# Fitting a minibinder to a bacterial acetyltransferase surface

How can a binder grip a surface whose few nonpolar side chains lie among charged and polar ones? This site, on a bacterial N-acetyltransferase domain-containing protein, is built largely from strands. A partner must cover their valines and aromatic rings while replacing the hydrogen bonds that nearby polar groups make with water.

Target sequence: MEHAIAHQTDKSRYVLTVDGTEAGACYYVDAGDTREFNHTVIKDAFRGQGLSAPLIKAALDDARGVGKQVIASCSAVAHFIEKNPEYRDLLRPEGI

Starting binder, 90 residues: GEEEEDDDDDLGGFEDIEGAAEEEDEEFYLTDLAIRLYKKAIRFKAAGNIRNLRRVKRYFIRYRDKASRNGFYDLAQLLQRYIRRVERAQ

A model of the two together, with the target as the first chain:
Amino acid sequence: MEHAIAHQTDKSRYVLTVDGTEAGACYYVDAGDTREFNHTVIKDAFRGQGLSAPLIKAALDDARGVGKQVIASCSAVAHFIEKNPEYRDLLRPEGI
Amino acid sequence: GEEEEDDDDDLGGFEDIEGAAEEEDEEFYLTDLAIRLYKKAIRFKAAGNIRNLRRVKRYFIRYRDKASRNGFYDLAQLLQRYIRRVERAQ
Repeated sequence: MEHAIAHQTDKSRYVLTVDGTEAGACYYVDAGDTREFNHTVIKDAFRGQGLSAPLIKAALDDARGVGKQVIASCSAVAHFIEKNPEYRDLLRPEGI
Repeated sequence: GEEEEDDDDDLGGFEDIEGAAEEEDEEFYLTDLAIRLYKKAIRFKAAGNIRNLRRVKRYFIRYRDKASRNGFYDLAQLLQRYIRRVERAQ
């Protein structure tokens, strides 16, 4: 019911908690102005509840707010952007 | 400076995963190690530090094998990508 998203900069991840229990995380690696989202985990007990969407949304909203370009190397983030095209403008431009 | 803390000191604490991974959320622990180690690999690549890139590759292999043994297959795939990236940087 109640979930929260926290950005743990020292661990390069956004953590999802559900009623105070860690339920998942979205990890990244920064390089300059680029944030590469490379691994998303939802714990088995919390799967099938659509919880990756609010986690990834919070991560992308934060990346926009701090001016990062995004590389979506994990499939969960890439899929989210396909379904939510308003986030496409964050993707690092191809063609350099 | 008096700081001879080169790249070898930055890798302290990554070698003891076989006995130290007793935490309840082992996948999160191992993922955290992988990400922290990859951030160091980026710095080693930028510095041309091939010696430490080879050490990092060995740690990624150990972490990948541990992830696979524990059924963390998405994490093992991440680690395999890191292995390939480090190999290309050498």

The binder meets the site mainly through its second and fourth helices. All structures and binding effects here are computed, not measured. Each design is made from the best so far, the incumbent, which stays until another outperforms it.

## 1. E27R/F28L/I42V/R81Y

Binder Glu27 lies against target Val41, and Phe28 covers target Gly24, Ala25, Val41 and Lys43. Ile42 grazes target Val29, while Arg81 hydrogen-bonds to the backbone of target Asn38. Do these substitutions strengthen or weaken the predicted complex?

They weaken it greatly. No reliable pose emerges, perhaps because both helices lose anchoring contacts.

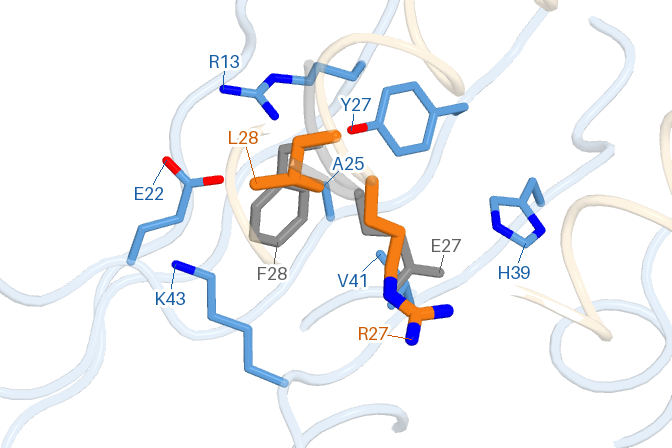
F28L and E27R near target Tyr27, Val41 and Lys43, with old side chains gray, new ones orange and target residues blue. Throughout, dashed lines are the polar contacts of just the one model drawn; some don't hold up in repeat predictions, and the text doesn't count them.

## 2. D32E/K39M/R81I/R85L

Binder Asp32 brushes target Lys11 and Tyr27. Lys39, Arg81 and Arg85 make polar links to target Ser12, Asn38 and Glu36, respectively. Is the variant predicted to bind better?

No, far worse, and its placement is uncertain. Nonpolar replacements cannot supply those hydrogen bonds or the salt bridge, a likely cause.

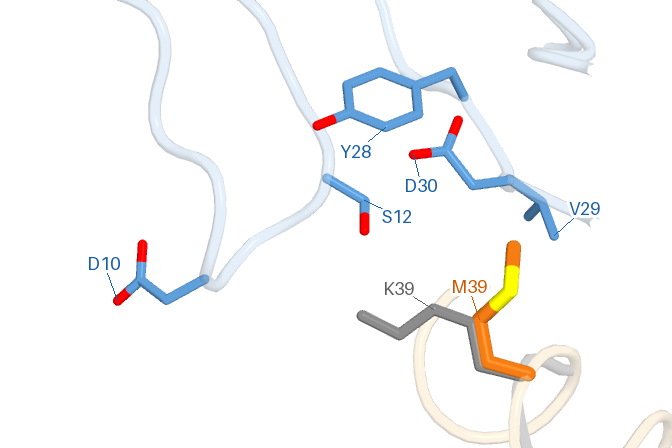
K39M near target Asp10, Ser12 and Val29, with the variant laid onto the earlier pose.

## 3. D25Y/F28H/D32Y/I35Q

Binder Asp25 pairs with target Lys43, Phe28 covers the patch around target Val41, and Asp32 and Ile35 border target Tyr27. Is the prediction stronger, weaker or unchanged?

Much weaker, with no trustworthy pose. Losing a salt bridge while making two packing residues polar may explain it.

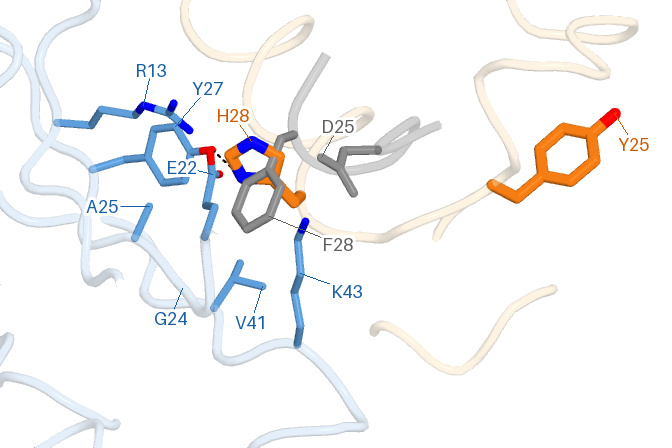
F28H and D25Y near target Gly24, Val41 and Lys43.

## 4. D25Q/K39E/I42M/L75I

Binder Asp25 and Lys39 bond to target Lys43 and Ser12; Ile42 skims target Val29, and Leu75 rests on target His39. What happens to predicted affinity?

It falls sharply, and the pose is unresolved. Gln25 cannot form a salt bridge, and Glu39 may be repelled by target Asp10.

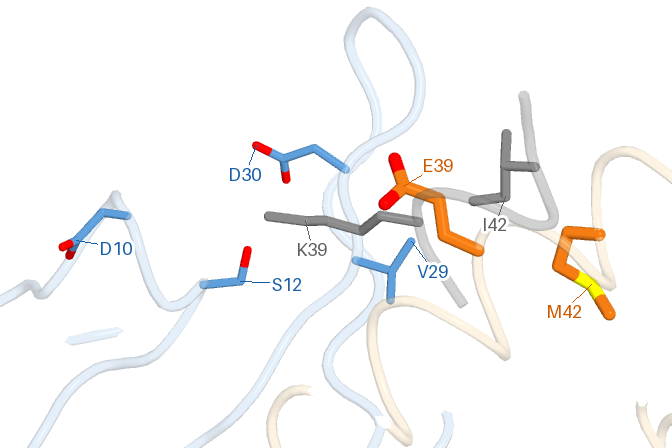
K39E and I42M near target Asp10, Ser12, Val29 and Asp30.

## 5. Y38R/K39E

Binder Tyr38 leans on target Val29, and Lys39 hydrogen-bonds to target Ser12. Is this variant expected to bind more tightly or more loosely?

More loosely, without a dependable pose. Lost aromatic packing or the reversed charge at binder position 39 could be responsible.

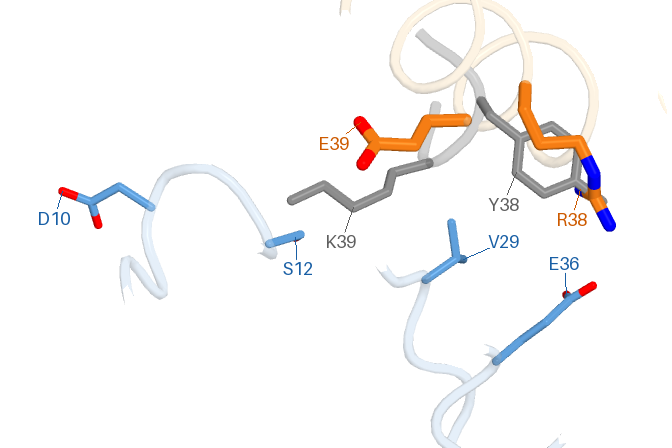
K39E and Y38R near target Asp10, Ser12, Val29 and Glu36.

## 6. L78I/R81F

Binder Leu78 sits against target Asn38 and His39, and Arg81 bonds to that asparagine's backbone. Is this pair worth trying?

Probably not; binding is predicted to fall, and the pose is doubtful. Phenylalanine's ring cannot replace the hydrogen bond, and isoleucine's early branch may fit poorly.

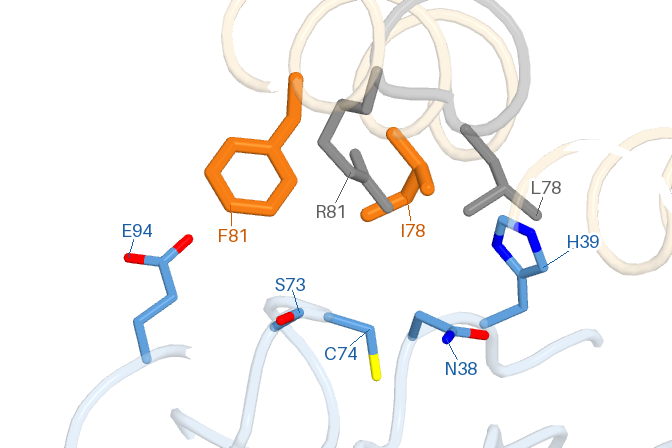
L78I and R81F near target Asn38, His39 and Ser73.

## 7. F28L/D32E

Binder Phe28 spans target Gly24, Ala25, Val41 and Lys43, while Asp32 just reaches target Lys11 and Tyr27. Does the modelled complex strengthen or weaken?

It weakens, and no pose is convincing. Leucine may cover the patch less well, though the longer Glu32 could also interfere.

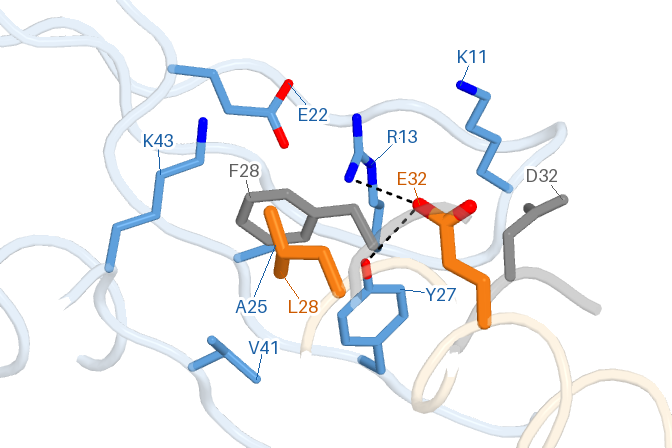
F28L and D32E near target Lys11, Tyr27, Val41 and Lys43.

## 8. D25T/L75K

Binder Asp25 forms a salt bridge with target Lys43, and Leu75 contacts target His39. Does predicted binding improve?

No, it is far worse, with no secure placement. The bridging charge disappears and another charge replaces a nonpolar contact; either could be costly.

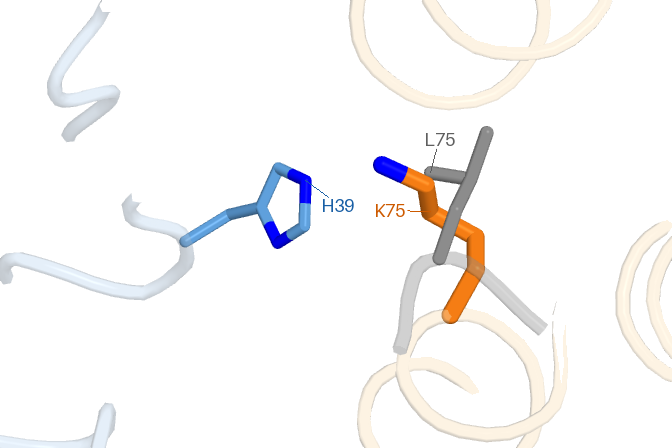
L75K beside target His39.

## 9. E26M/F28M

Binder Glu26 has no lasting target contact, whereas Phe28 covers target Gly24, Ala25, Val41 and Lys43. Is the predicted binder stronger, weaker or unchanged?

Much stronger, and it replaces the starting design as incumbent. Met28 nestles against target Gly24, Val41 and Lys43, with a backbone hydrogen bond to target Tyr27. Its flexible, unbranched chain may follow the surface better than a ring does. Met26 makes no steady contact, but could contribute indirectly.

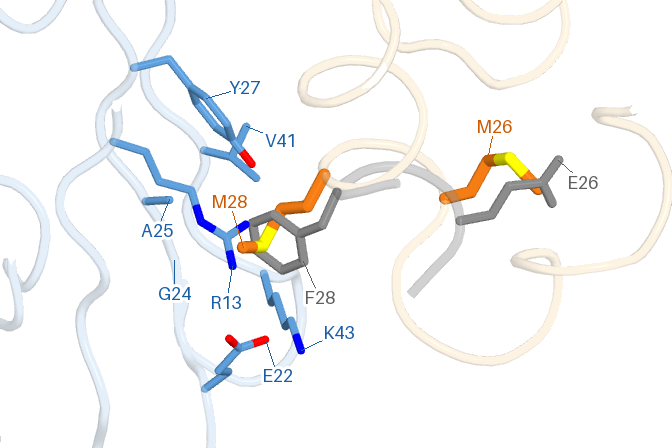
F28M and E26M near target Gly24, Tyr27, Val41 and Lys43.

## 10. E5D/Y82L

Binder Glu5 lies in a loop without steady target contact, and Tyr82 hydrogen-bonds to target Asn38. What happens to computed affinity?

It rises, and both substitutions enter the incumbent. Neither new residue holds a contact, but binder Ile35 now reaches target Asn38, and Lys39 meets target Val29. Removing the bulky tyrosine may let the second helix settle closer.

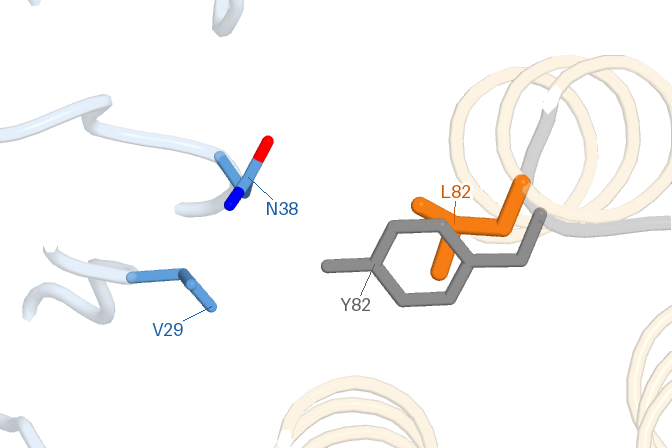
Y82L near target Val29 and Asn38.

## 11. M26E/M28I/I42L/R51A

Binder Met28 now touches target Glu22, Gly24, Val41 and Lys43. Ile42 grazes target Val29; Met26 and Arg51 have no steady partners. Is the expected grip tighter or looser?

Looser, so the incumbent stays. Ile28 keeps target Val41 and Lys43 and has a backbone hydrogen bond to target Tyr27, but loses Glu22 and Gly24. Its shorter reach may outweigh new packing by binder Asp25 and Asp32, although the other substitutions could matter.

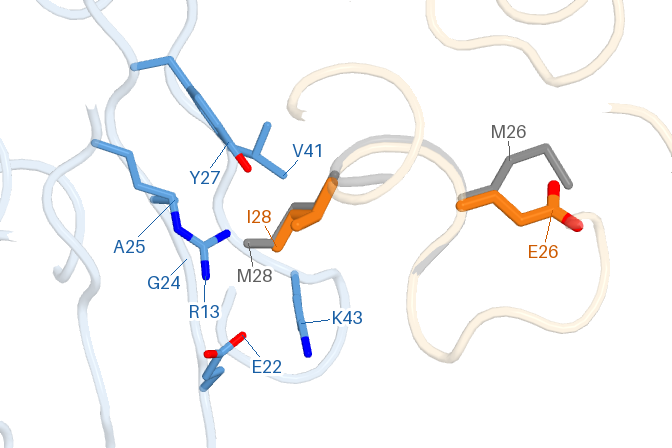
M28I and M26E near target Glu22, Gly24, Val41 and Lys43.

## 12. E22G/K39R/L78M/L82F

Binder Lys39 contacts target Ser12 and Val29, and Leu78 rests on target Asn38. Binder Glu22 and Leu82 lack steady contacts. Is this set worthwhile?

Probably, yes: a gain in binding is predicted, and all four carry forward. Arg39 keeps lysine's contacts and adds a hydrogen bond to the backbone of target Asp10. Met78 and Phe82 flank target Asn38, to which Arg81 hydrogen-bonds, while Ile35 lets go of it. Arginine's extra donors and the added packing may both help.

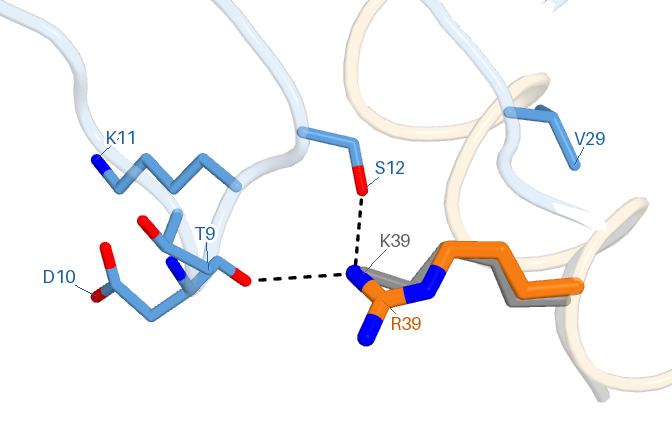
K39R near target Asp10, Ser12 and Val29.

## 13. E18D/F72Y

Binder Glu18 and Phe72 are loop residues with no persistent target contact. Do these substitutions strengthen or weaken the predicted complex?

They do neither and are not kept. Both positions stay unengaged. Binder Asp25 loses its salt bridge to target Lys43, suggesting that this link alone is not decisive.

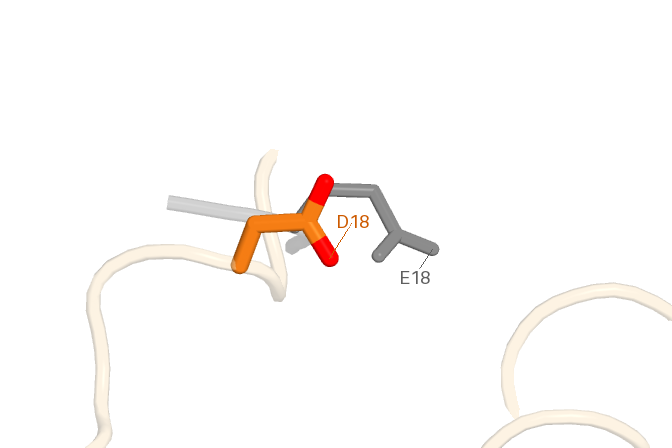
E18D, with no target residue close enough to draw.

## 14. D32V/L75H/R81F/F82P

Binder Asp32 brushes target Lys11 and Tyr27, Leu75 meets target His39, and Arg81 and Phe82 hold target Asn38. Is binding predicted to be better?

No, far worse, with no credible pose. Proline may distort the fourth helix, and Phe81 gives up a hydrogen bond.

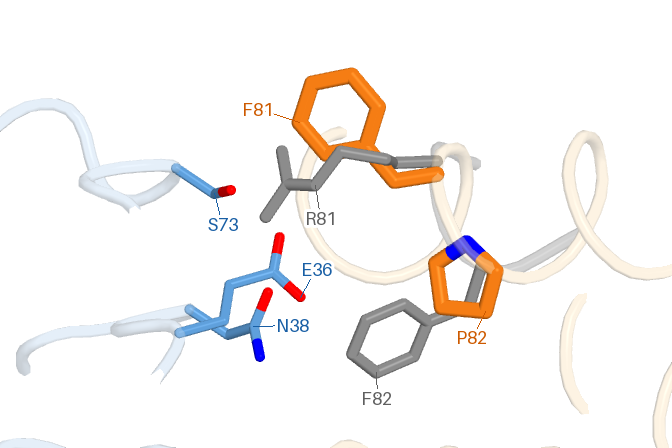
R81F and F82P near target Glu36, Asn38 and Ser73, with the variant laid onto the earlier pose.

## 15. K45R/A47Q

Binder Lys45 and Ala47, on the second helix, have no steady target partners. Is the prediction stronger, weaker or unchanged?

Essentially unchanged, so the incumbent remains. The replacements probably lie too far from the target to matter.

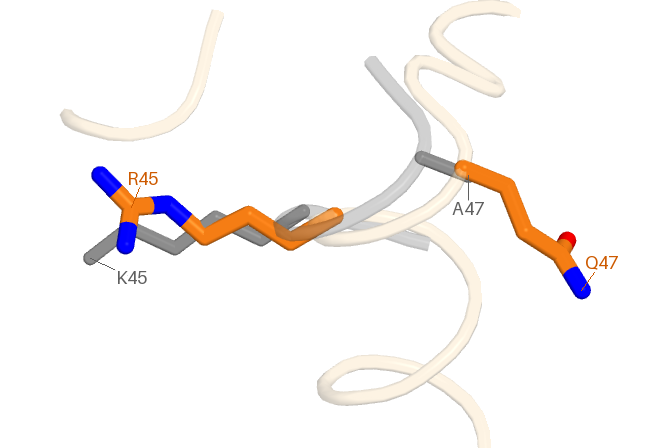
K45R and A47Q, with no target residue close enough to draw.

## 16. M28W/I35R/R39E/R81H

Binder Met28 covers the patch around target Val41, and Ile35 lies on target Tyr27 and Val29. Arg39 bonds to target Asp10 and Ser12, and Arg81 to target Asn38. What happens to predicted affinity?

It drops steeply, leaving the pose uncertain. Tryptophan's bulk, a charge against a nonpolar patch and the loss of both arginines are all plausible causes.

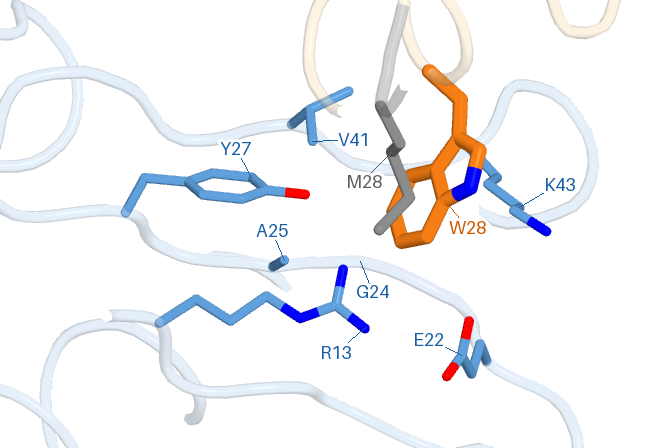
M28W near target Glu22, Gly24, Val41 and Lys43.

## 17. Y29L/I42L

Binder Tyr29 has no lasting contact, and Ile42 skims target Val29 and Asp30. Is modelled binding tighter or looser?

Neither, and the incumbent stands. Leu42 stays marginal, and new packing of binder Glu24 on target Lys43 brings no evident benefit. This hints that I42L is not the problem in design 11.

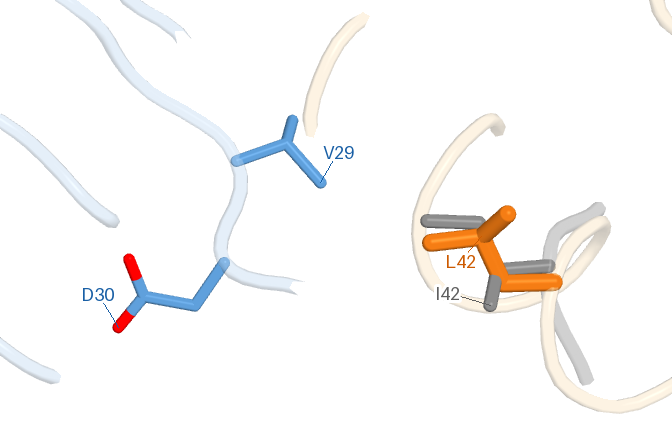
I42L near target Val29 and Asp30.

## 18. E4N/A47Q

Neither binder Glu4 nor Ala47 holds a target contact. Is the pair worth adopting?

Not for binding; no change is expected, and it is set aside. Both replacements remain outside the interface, which probably explains the result.

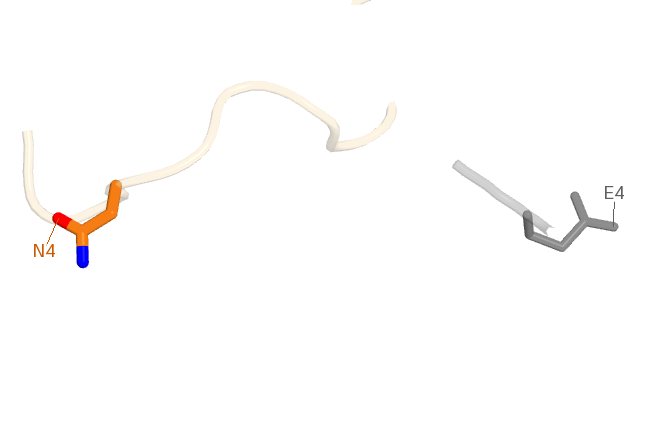
E4N, with the old binder laid onto the new pose and no target residue close enough to draw.

## What does this target want from a binder?

Design 12 is the best overall, with a confidently modelled interface and far better predicted binding than the start. It carries E5D/E22G/E26M/F28M/K39R/L78M/Y82F.

Final binder: GEEEDDDDDDLGGFEDIEGAAGEEDMEMYLTDLAIRLYRKAIRFKAAGNIRNLRRVKRYFIRYRDKASRNGFYDLAQMLQRFIRRVERAQ

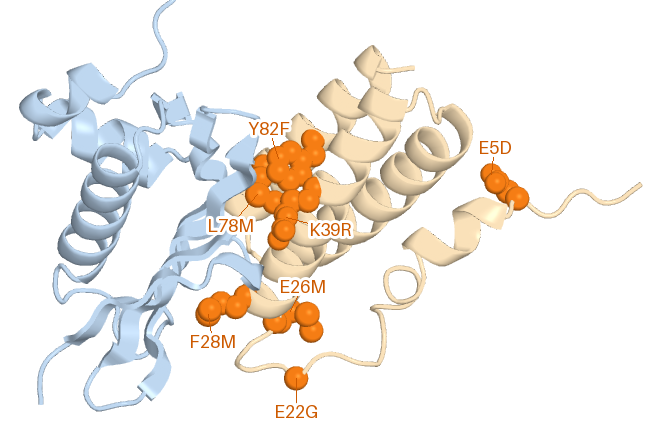
The final complex, with the target pale blue, the binder pale orange and side chains that differ from the start as orange spheres.

On the binder's second helix, the predictions favor flexible, nonpolar Met28 over target Gly24 and Val41, with Thr31, Ile35 and Tyr38 packing across target Tyr27, Val29 and His39. They favor a long, positive donor, Arg39, at target Asp10 and Ser12. At the edge, binder Glu27 hydrogen-bonds to target His39, and Asp25 pairs with target Lys43.

On the fourth helix, they favor nonpolar Leu75 against target His39, and Met78 and Phe82 around target Asn38. Arg81 donates a hydrogen bond to that asparagine, and Arg85 balances target Glu36.

They disfavor acid at binder position 39, branched side chains, histidine or tryptophan at 28, charge at 35 or 75, proline at 82, and loss of Arg81. Because every design combines substitutions, these preferences remain inferences about individual residues.